# How a Small Helical Binder Meets a Cupin Barrel

The target is a cupin domain-containing protein from *Streptomyces spinoverrucosus*. Cupins are built around a small β-barrel, and the surface used here combines barrel strands with two loops, residues 31–35 and 90–94.

Target sequence: MAPYAELSMSGYHGPNIKNISLRMMVDQLLGAQHHTVFVCEIAPKSGPGRAAKVHYHPFEEIYYFTSGGMRGTLDGKDEVIETGDLVWVGTDGTHGFVNERAEPACWVEVQSPIPPTSDAFFFPDDD

Starting binder, a 91-residue minibinder: HRRRIKNGRLIRLKDDNGVLAIIAKLLAMAASFEKDEGDDERHEKFREFIKRFEDEADKEFKENDSEEFRRFYRMAVRIIEDMIDIFEKRR

Predicted structure:
Amino acid sequence: MAPYAELSMSGYHGPNIKNISLRMMVDQLLGAQHHTVFVCEIAPKSGPGRAAKVHYHPFEEIYYFTSGGMRGTLDGKDEVIETGDLVWVGTDGTHGFVNERAEPACWVEVQSPIPPTSDAFFFPDDD
Amino acid sequence: HRRRIKNGRLIRLKDDNGVLAIIAKLLAMAASFEKDEGDDERHEKFREFIKRFEDEADKEFKENDSEEFRRFYRMAVRIIEDMIDIFEKRR
């Protein structure tokens, strides 16, 4: 069985999400039909480019933060996100993140339904 | 202006023991999946979580049925369906 990193079938492949590492845990390669689950880490502060730019997509996400914290924008509302928090992002909900702290932030993320392609990620600021 | 449905929310899990806490526990279990292939103890704990989820969801439907609860319930059910297919039966 290949390492879990080689099992990844989804995720964004472009410059608008930076310094976020992803480790896929559950996806289509394990037989999942409805969702993906992966572990994410956003690197400590090093400047404004260390984040996911605000984006949206036609699938839902739940984030469960397991360590650290960060700032996020959820449908235009600024939030401070801490360990133990859940973030829910519905279909086409805009969201973006930046970690300005000295330590990394980690969360478990679910996407449902399984994302169709990397092209399903939309960044309004790129238009 | 392009306006999308407002669907981003921060939910703080403090002393909440309902469906949201169970979803957080399911997510933590799913994140450790690859290390427990064939682990009977993990299968037993997974069945226990499903039972607790059903009990808490029944309470929530009776006491606090809302659109927000129903959205989280649907997502939790889909996660559970996939985990059942992976852990307890193959298609």

The starting binder makes contact through three elements. Its first strand, residues 8–12, and the loop just before it run alongside target residues 86–90, sharing backbone hydrogen bonds with Leu86, Trp88 and Gly90. Helix 1 places Ala24, Leu27 and Ala31 against target Tyr64, Ile62, Val110 and Val108. Helix 3 lays Phe72, Met75 and Ile79 over the barrel, while Asp82 reaches the target's 32–35 loop and Ile86 sits beside Leu30 and Ala32.

Structures and binding outcomes alike are computed here; none has been measured.

## Trial 1: Arg2Tyr + Ile11Ser + Met75Arg + Arg91Phe

Relative to the parent, this set makes the protein a poorer predicted binder of the target. In the parent, binder Ile11 pairs backbone to backbone with target Leu86 and rests its side chain there, and Met75 covers target Glu60 and Ile62. Arg2 and Arg91 do little. The variant isn't placed confidently on the target, so its new contacts can't be read. One plausible reason is that two greasy contacts become polar or charged, but the four changes can't be separated. The parent stays.

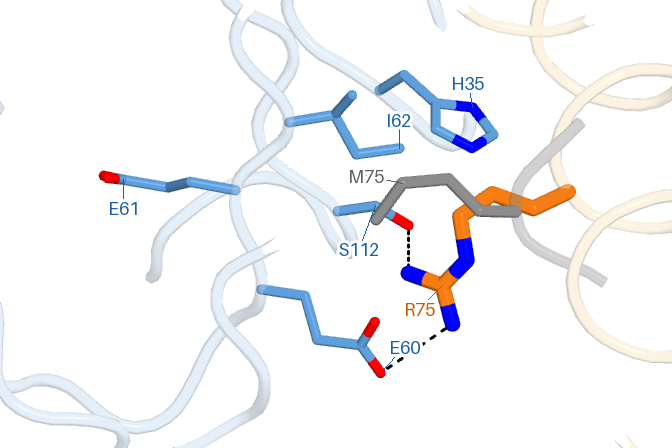
Met75Arg near target His35, Glu60, Glu61, Ile62 and Ser112, with the old side chain gray, the new one orange and the target's residues blue. Here and below, any dashes link polar atoms that lie close in one sampled model; the text follows the consensus of the predictions, so the two can differ.

## Trial 2: Arg2Gln + Arg9Lys + Glu37Tyr + Phe72His

With these four changes, predicted binding deteriorates relative to the parent. Binder Arg9 pairs with target Trp88 through its backbone, and Phe72, on helix 3, lies against target Ile62 and Trp88. Arg2 and Glu37 have no firm role. Again the model gives no trustworthy placement. Histidine is more polar than phenylalanine, which may suit this greasy patch less well, though the set doesn't isolate it. The parent is kept.

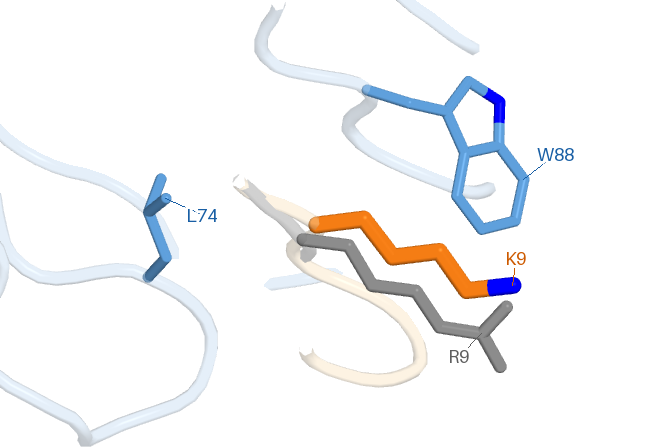
Arg9Lys beside target Leu74 and Trp88.

## Trial 3: Gly8Val + Asp36Arg

Gly8Val with Asp36Arg: predicted binding improves over the parent. Binder residue 8 opens the first strand. As glycine, it offers only a backbone hydrogen bond to target Asp75. Valine keeps that bond and adds side-chain contact with target Leu74, Asp75, Val89 and Gly93. Residue 36 lies in a loop and touches nothing steadily before or after. The likeliest reason is the added nonpolar surface at residue 8, though the pair is tested only together. Both changes carry forward into the new parent.

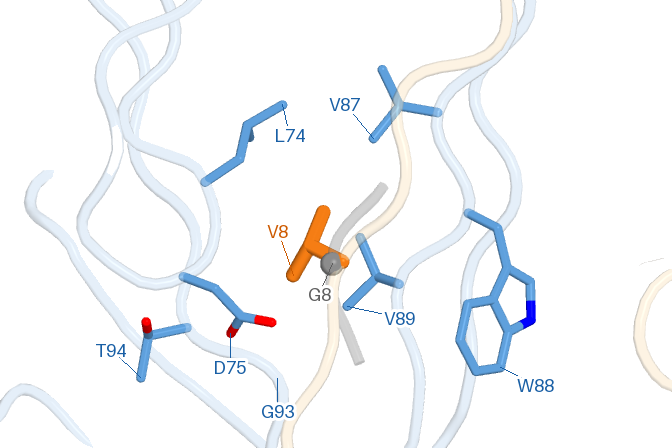
Gly8Val among target Leu74, Asp75, Val87, Trp88, Val89, Gly93 and Thr94.

## Trial 4: Glu37Arg + Ile86Arg

Relative to the parent, this pair makes a poorer predicted binder of the target. Binder Ile86, near the end of helix 3, nestles against target Leu30, Gly31 and Ala32, whereas Glu37 has no steady contact. The variant has no reliable pose. A long, charged arginine probably fits poorly where isoleucine meets small and greasy neighbors, but Glu37Arg can't be ruled out as a contributor. The parent is unchanged.

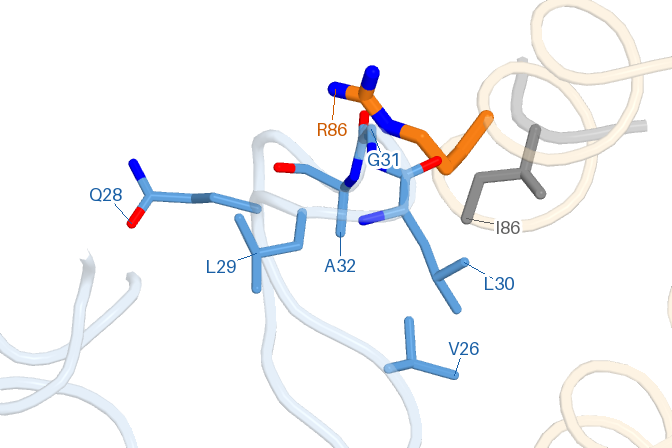
Ile86Arg near target Val26, Gln28, Leu29, Leu30, Gly31 and Ala32, with the variant laid onto the earlier design's pose.

## Trial 5: Ile23Phe + Arg78Ser + Ile79Leu + Asp82Glu

With these four changes, predicted binding improves by a large margin relative to the parent. On helix 1, Phe23 gains contact with target Ile62, where isoleucine had none. On helix 3, Ser78 swaps arginine's contacts with target His34 and Ser112 for a hydrogen bond to His35. Leu79 keeps His35 and Val110, adds Val37, and gains a backbone hydrogen bond to His35. Glu82 still grips the target's 32–35 loop, its side chain bonding to the backbone of Gln33, His34 and His35, though the bond to His35's own side chain goes.

Elsewhere, Arg71 forms a salt bridge with target Glu60 while Met75 loses several contacts. Better nonpolar coverage is a reasonable inference, but no single change can claim the gain. All four enter the parent.

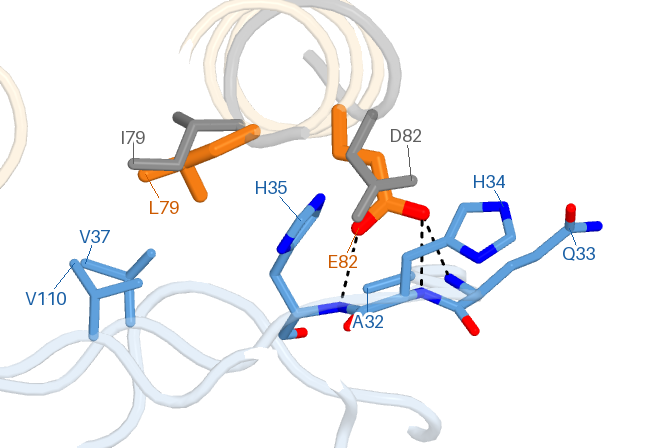
Asp82Glu and Ile79Leu near target Ala32, Gln33, His34, His35, Val37 and Val110.

## Trial 6: Arg2Lys + Arg4Leu + Glu68Asp + Phe87Ser

This set of four: predicted binding deteriorates versus the parent. Binder residues 2 and 4 make no steady contact in either version. On helix 3, Glu68 rests on target Trp88, and the shorter aspartate only grazes it. Phe87 covers target Val26, and serine leaves it bare. Glu82 gains a hydrogen bond to target His35, which evidently doesn't compensate. Lost side-chain bulk is the likely cause, shared between positions 68 and 87 in unknown proportion. The parent stands.

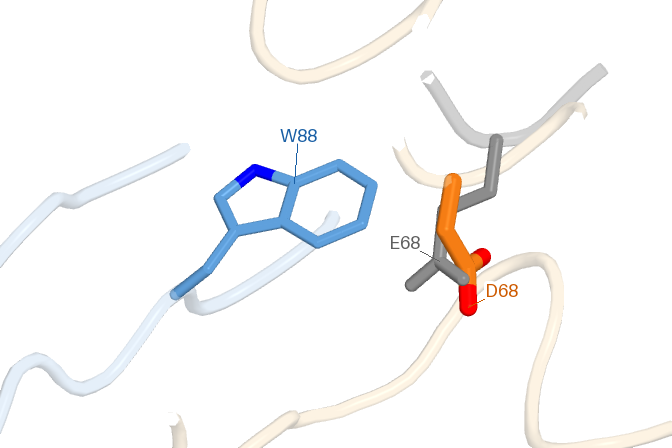
Glu68Asp beside target Trp88, with the old binder laid onto the new pose.

## Trial 7: Phe72Ile

Relative to the parent, Phe72Ile makes a poorer predicted binder of the target. Binder Phe72 sits on helix 3 against target Ile62 and Trp88. Isoleucine still meets Trp88 but loses Ile62. Met75 picks up target Glu60 and Glu61, while Arg71 gives up its salt bridge with Glu60. As a single change, this points to the position itself: the flat aromatic ring probably suits the spot better than a branched aliphatic chain. Phenylalanine stays in the parent.

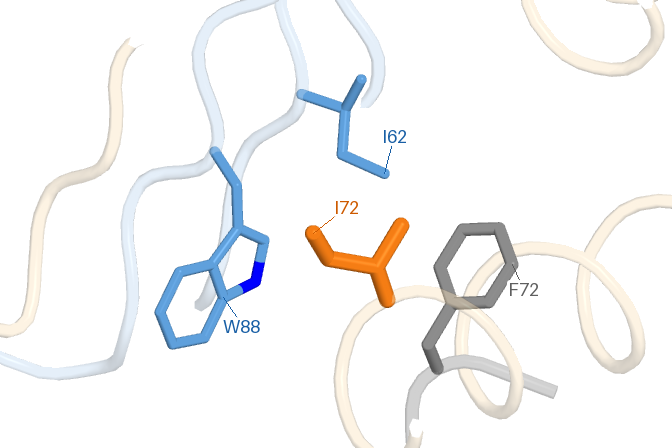
Phe72Ile beside target Ile62 and Trp88.

## Trial 8: Leu13Glu + Ala24Phe + Leu79Ile + Met83Gly

With this set, predicted binding deteriorates sharply relative to the parent. Binder Leu13 covers target Tyr64 and Leu86; glutamate leaves both for Gly84 and Asp85. Phe24 actually touches more of the target than Ala24 does, adding Ile62 and Leu86 to Tyr64. Ile79 loses Val37 and the backbone bond to His35, and Gly83 drops Met83's contact with Val37. Losing nonpolar cover at several points may explain the fall, but the shares are unknown. The parent remains.

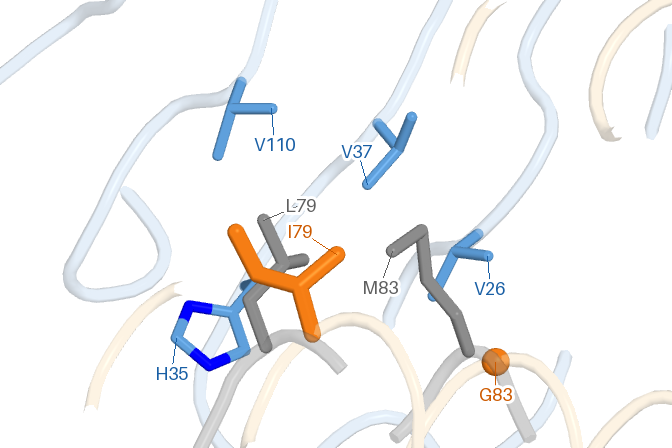
Leu79Ile and Met83Gly near target Val26, His35, Val37 and Val110.

## Trial 9: Ile11Val + Leu79Lys

Ile11Val with Leu79Lys: predicted binding deteriorates greatly versus the parent. Binder Ile11 is on the strand paired with target Leu86. Leu79, in the middle of helix 3's contact face, covers target His35, Val37 and Val110. The variant can't be placed with confidence. A charged lysine among those valines is the more suspect change, since Ile11Val is a small trim of one greasy side chain, but the two are untested apart here. Neither is kept.

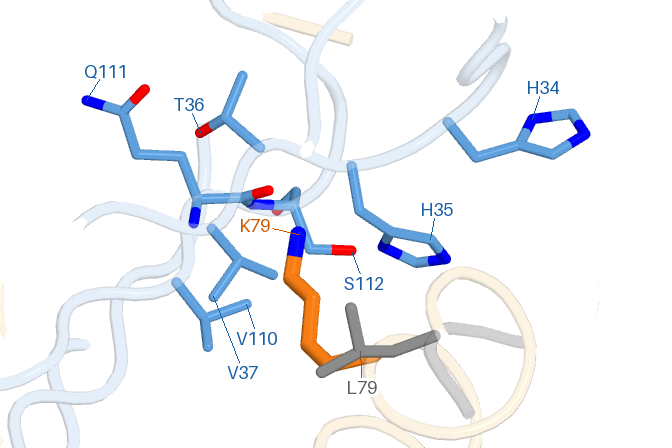
Leu79Lys near target His34, His35, Thr36, Val37, Val110, Gln111 and Ser112, with the variant laid onto the earlier design's pose.

## Trial 10: Arg4Ala + Ile5Gly + Leu13Met + Glu82Tyr

Relative to the parent, this set makes a much poorer predicted binder of the target. The clearest loss is at binder residue 82. Glutamate holds the target's 32–35 loop by contact and side-chain hydrogen bonds; tyrosine abandons it and touches Val26 instead. Leu79 also loses its backbone bond to target His35. Met13 keeps Leu86 but trades Tyr64 for Gly84, and residues 4 and 5 matter little to the contacts. Tyrosine lacks glutamate's charge, a likely handicap here, although the set is mixed. The parent holds.

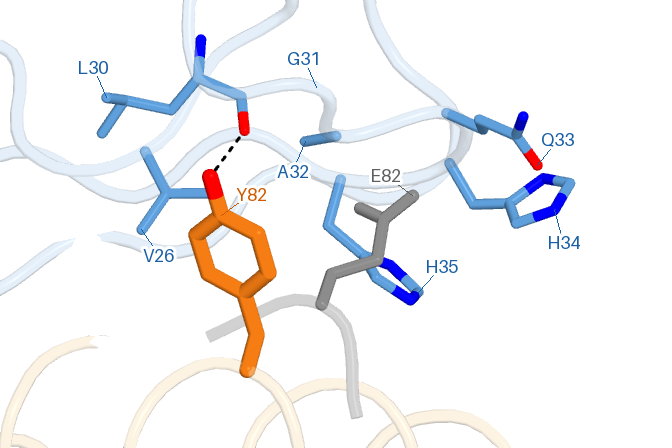
Glu82Tyr near target Val26, Leu30, Gly31, Ala32, Gln33, His34 and His35.

## Trial 11: Arg2Met + Ala31Gly + Arg71Lys + Phe72Tyr

With these four changes, predicted binding deteriorates relative to the parent. On helix 1, Gly31 loses alanine's contact with target Val108 and gains a backbone hydrogen bond to Arg23. Lys71 keeps the salt bridge with target Glu60 and also touches Trp88. Tyr72 holds Trp88 but drops Ile62, and Met2 only grazes Tyr56. Lost nonpolar contact at residues 31 and 72 may contribute, but this set can't say which matters. The parent is retained.

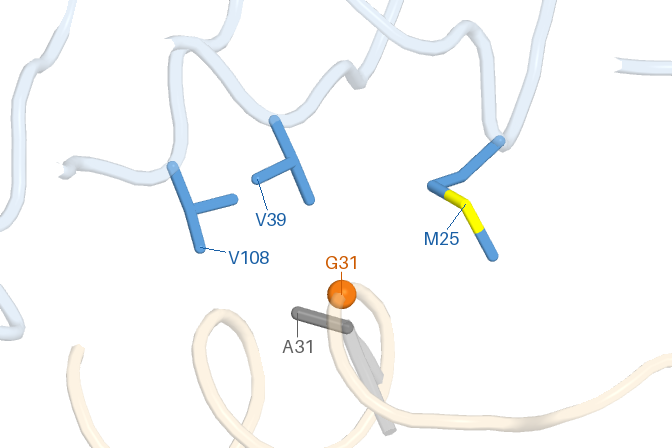
Ala31Gly near target Met25, Val39 and Val108.

## Trial 12: Phe72Tyr

Phe72Tyr alone: predicted binding deteriorates versus the parent. Tyrosine on helix 3 still lies against target Trp88 but loses Ile62, and binder Arg9 comes away from Trp88. A new hydrogen bond between Glu82 and target His35 doesn't offset this. Tyrosine differs from phenylalanine by one polar hydroxyl, which probably sits badly in greasy surroundings. So this change is enough by itself to lower the prediction, and phenylalanine stays.

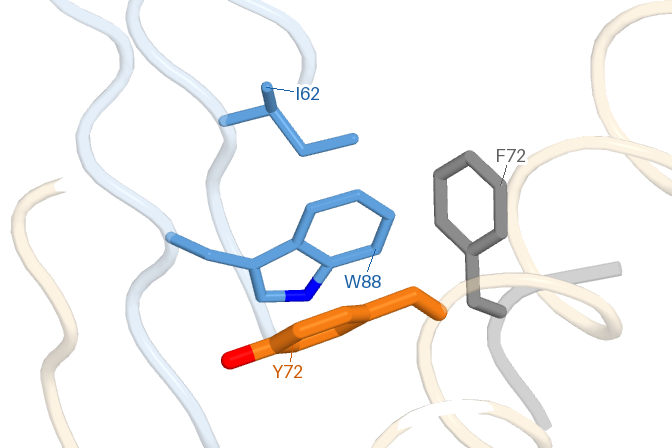
Phe72Tyr beside target Ile62 and Trp88.

## Trial 13: Ala24Leu + Phe72Asp + Met75Asp + Phe87Met

Relative to the parent, this set makes a far poorer predicted binder of the target. Binder Ala24 sits against target Tyr64, Phe72 against Ile62 and Trp88, Met75 against Ile62 and Ser112, and Phe87 against Val26. No dependable pose emerges for the variant. Two aspartates put negative charge on a mostly greasy face of helix 3, a plausible cause, though Ala24Leu and Phe87Met may add to it. The parent carries on.

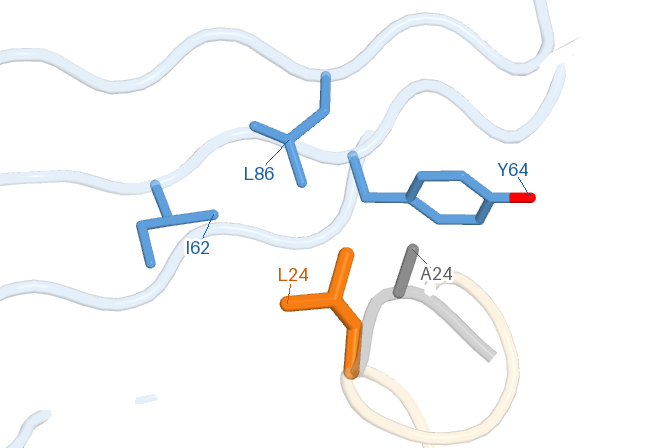
Ala24Leu near target Ile62, Tyr64 and Leu86.

## Trial 14: Glu82Gln + Met83Arg

With this pair, predicted binding deteriorates severely relative to the parent. Binder Glu82 anchors helix 3 to the target's 32–35 loop, and its neighbor Met83 covers Val37. The variant's placement is too uncertain to show what replaces these contacts. Glutamine is nearly glutamate's size but uncharged, so lost charge may weaken the anchor; arginine beside Val37 is an equally open suspect. The parent keeps both original residues.

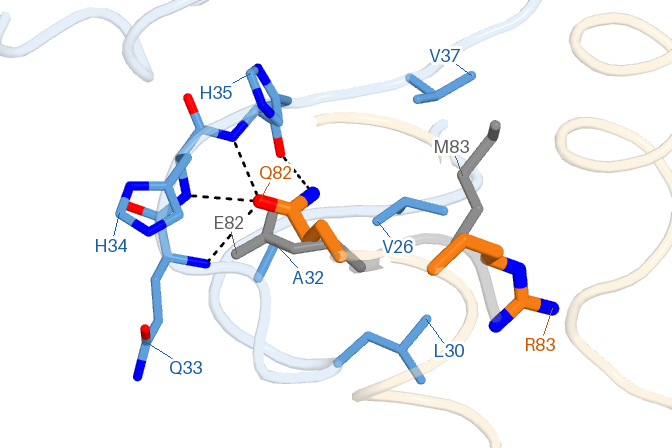
Glu82Gln and Met83Arg near target Val26, Leu30, Ala32, Gln33, His34, His35 and Val37.

## Trial 15: Asn7Val

Asn7Val: predicted binding improves over the parent. Binder residue 7 lies in the loop just before the first strand. Its backbone bonds to target Asp75 and Gly90 survive the change, and valine's side chain now rests on Gly90 and Gly93. Leu20 gains target Leu86, while Met75 lets go of Ser112. The likely benefit is a compact nonpolar side chain in place of a polar one that added no steady contact of its own. Val7 joins the parent.

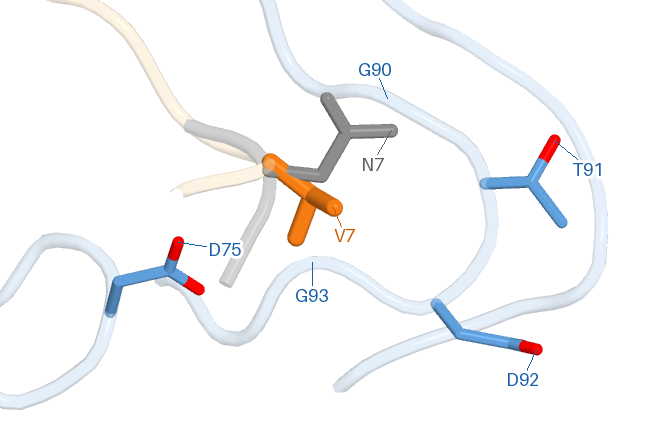
Asn7Val near target Asp75, Gly90, Thr91, Asp92 and Gly93.

## Trial 16: Val7Lys + Met75Glu

Relative to the parent, this pair makes a much poorer predicted binder of the target. Lys7 keeps the backbone bonds to target Asp75 and Gly90 but touches only Gly93, not Gly90, with its side chain. On helix 3, Glu75 gains a hydrogen bond to target Ser112 yet comes close to Glu60, which has the same charge. Leu20, Leu27 and Ile86 each lose a greasy contact. Charge at residue 75, beside Ile62, is a probable burden, but Val7Lys is not cleared. The parent stays.

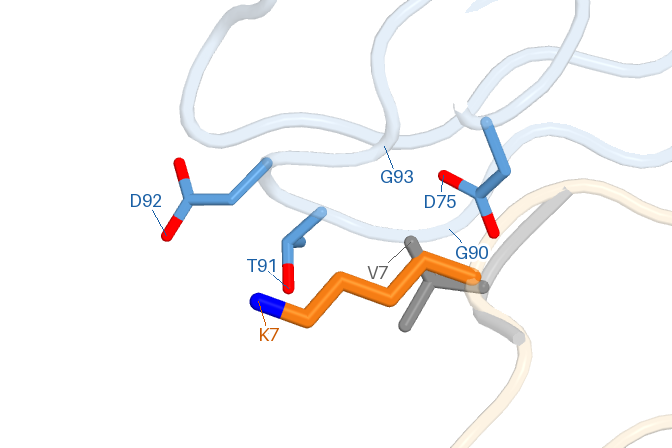
Val7Lys near target Asp75, Gly90, Thr91, Asp92 and Gly93.

## Trial 17: Arg9Tyr + Ala30Met

With this pair, predicted binding holds about steady relative to the parent. Tyr9 keeps the backbone pairing with target Trp88 and adds side-chain contact with it. Met30, on helix 1, only skims Val26 and Val37. Meanwhile Leu27 loses target Val108 and Val110, and Ala28 loses Tyr64. Gains on the strand and losses on helix 1 may roughly cancel. With no clear advantage, neither change is adopted.

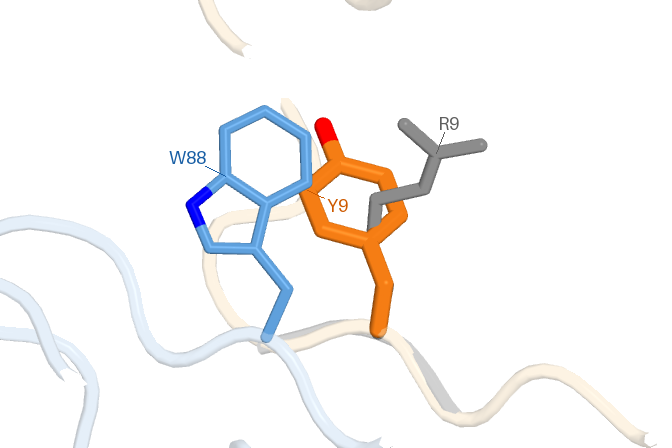
Arg9Tyr beside target Trp88.

## Trial 18: Ala24Val

Ala24Val: predicted binding deteriorates versus the parent. Valine still touches target Tyr64 from helix 1, just as alanine does. The losses lie around it: Ala28 leaves Tyr64, Leu27 leaves Val108 and Leu20 leaves Leu86. The extra bulk may keep the helix from settling as closely. Alanine remains.

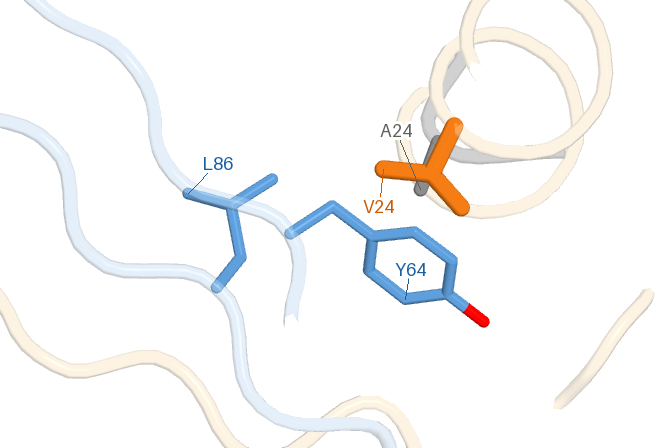
Ala24Val near target Tyr64 and Leu86.

## Trial 19: Val7Lys + Val8Ile + Ile11Val + Leu13Lys

Relative to the parent, this set makes a far poorer predicted binder of the target. Ile8 keeps all of valine's contacts and adds Thr94, and Val11 preserves the backbone pairing with Leu86. Lys7 trades Gly90 for Asp92. Lys13 loses target Tyr64 and Leu86, along with a backbone pairing to Gly84. Swapping a greasy side chain for a charged one at residue 13 is a likely cost, with Lys7 possibly sharing it. The parent is left as it was.

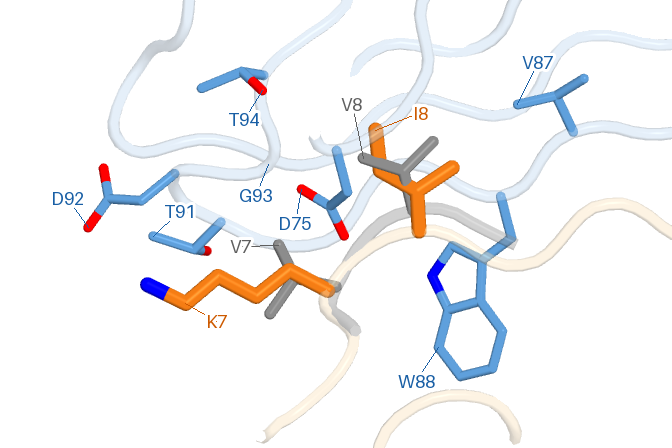
Val8Ile and Val7Lys near target Asp75, Val87, Trp88, Thr91, Asp92, Gly93 and Thr94.

## The final design

The best design is the parent that emerges from trial 15. It carries Asn7Val, Gly8Val, Ile23Phe, Asp36Arg, Arg78Ser, Ile79Leu and Asp82Glu, and is predicted to bind far better than the start.

Final binder: HRRRIKVVRLIRLKDDNGVLAIFAKLLAMAASFEKREGDDERHEKFREFIKRFEDEADKEFKENDSEEFRRFYRMAVSLIEEMIDIFEKRR

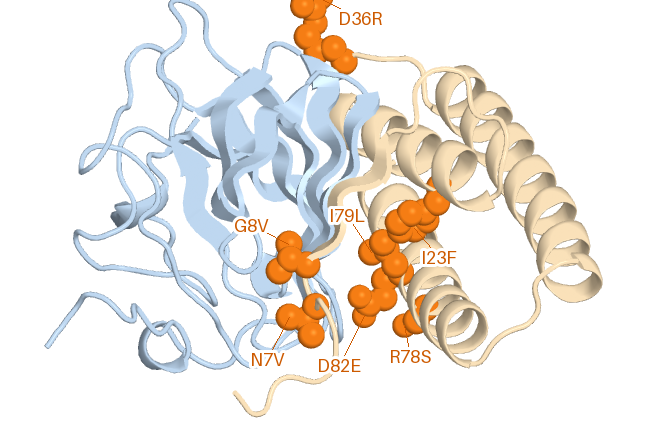
The whole final complex, with the target pale blue, the binder pale orange and the side chains that differ from the start shown as orange spheres.

## What this target wants from a binder

The predictions favor a first strand whose backbone pairs with target Leu86, Trp88 and Gly90, with small nonpolar side chains leading into it. Valine at residue 7 is supported by a single change; valine at residue 8 came with a change that makes no contact. Leucine at 13 belongs over Tyr64 and Leu86, and both sets that put a charge there fare much worse.

On helix 1, residue 24 favors small alanine: valine alone lowers the prediction, and the sets with leucine or phenylalanine also fall. On helix 3, residue 72 favors phenylalanine. Isoleucine and tyrosine each fail singly, and the sets with histidine or aspartate do no better. Leucine at 79 suits the patch formed by His35, Val37 and Val110.

Residue 82 favors an acid that can hold the backbone of the 32–35 loop. Aspartate serves in the start and glutamate in the final design, while the sets with tyrosine or glutamine fall far behind. Greasy residues also look preferable at 86 and 87, on thinner evidence.

What to avoid, on these predictions, is charge on the nonpolar face of helix 3, including residue 75, and extra bulk at residue 24. More contacts alone are no guarantee: Phe24 touches more of the target than alanine, yet its set does far worse.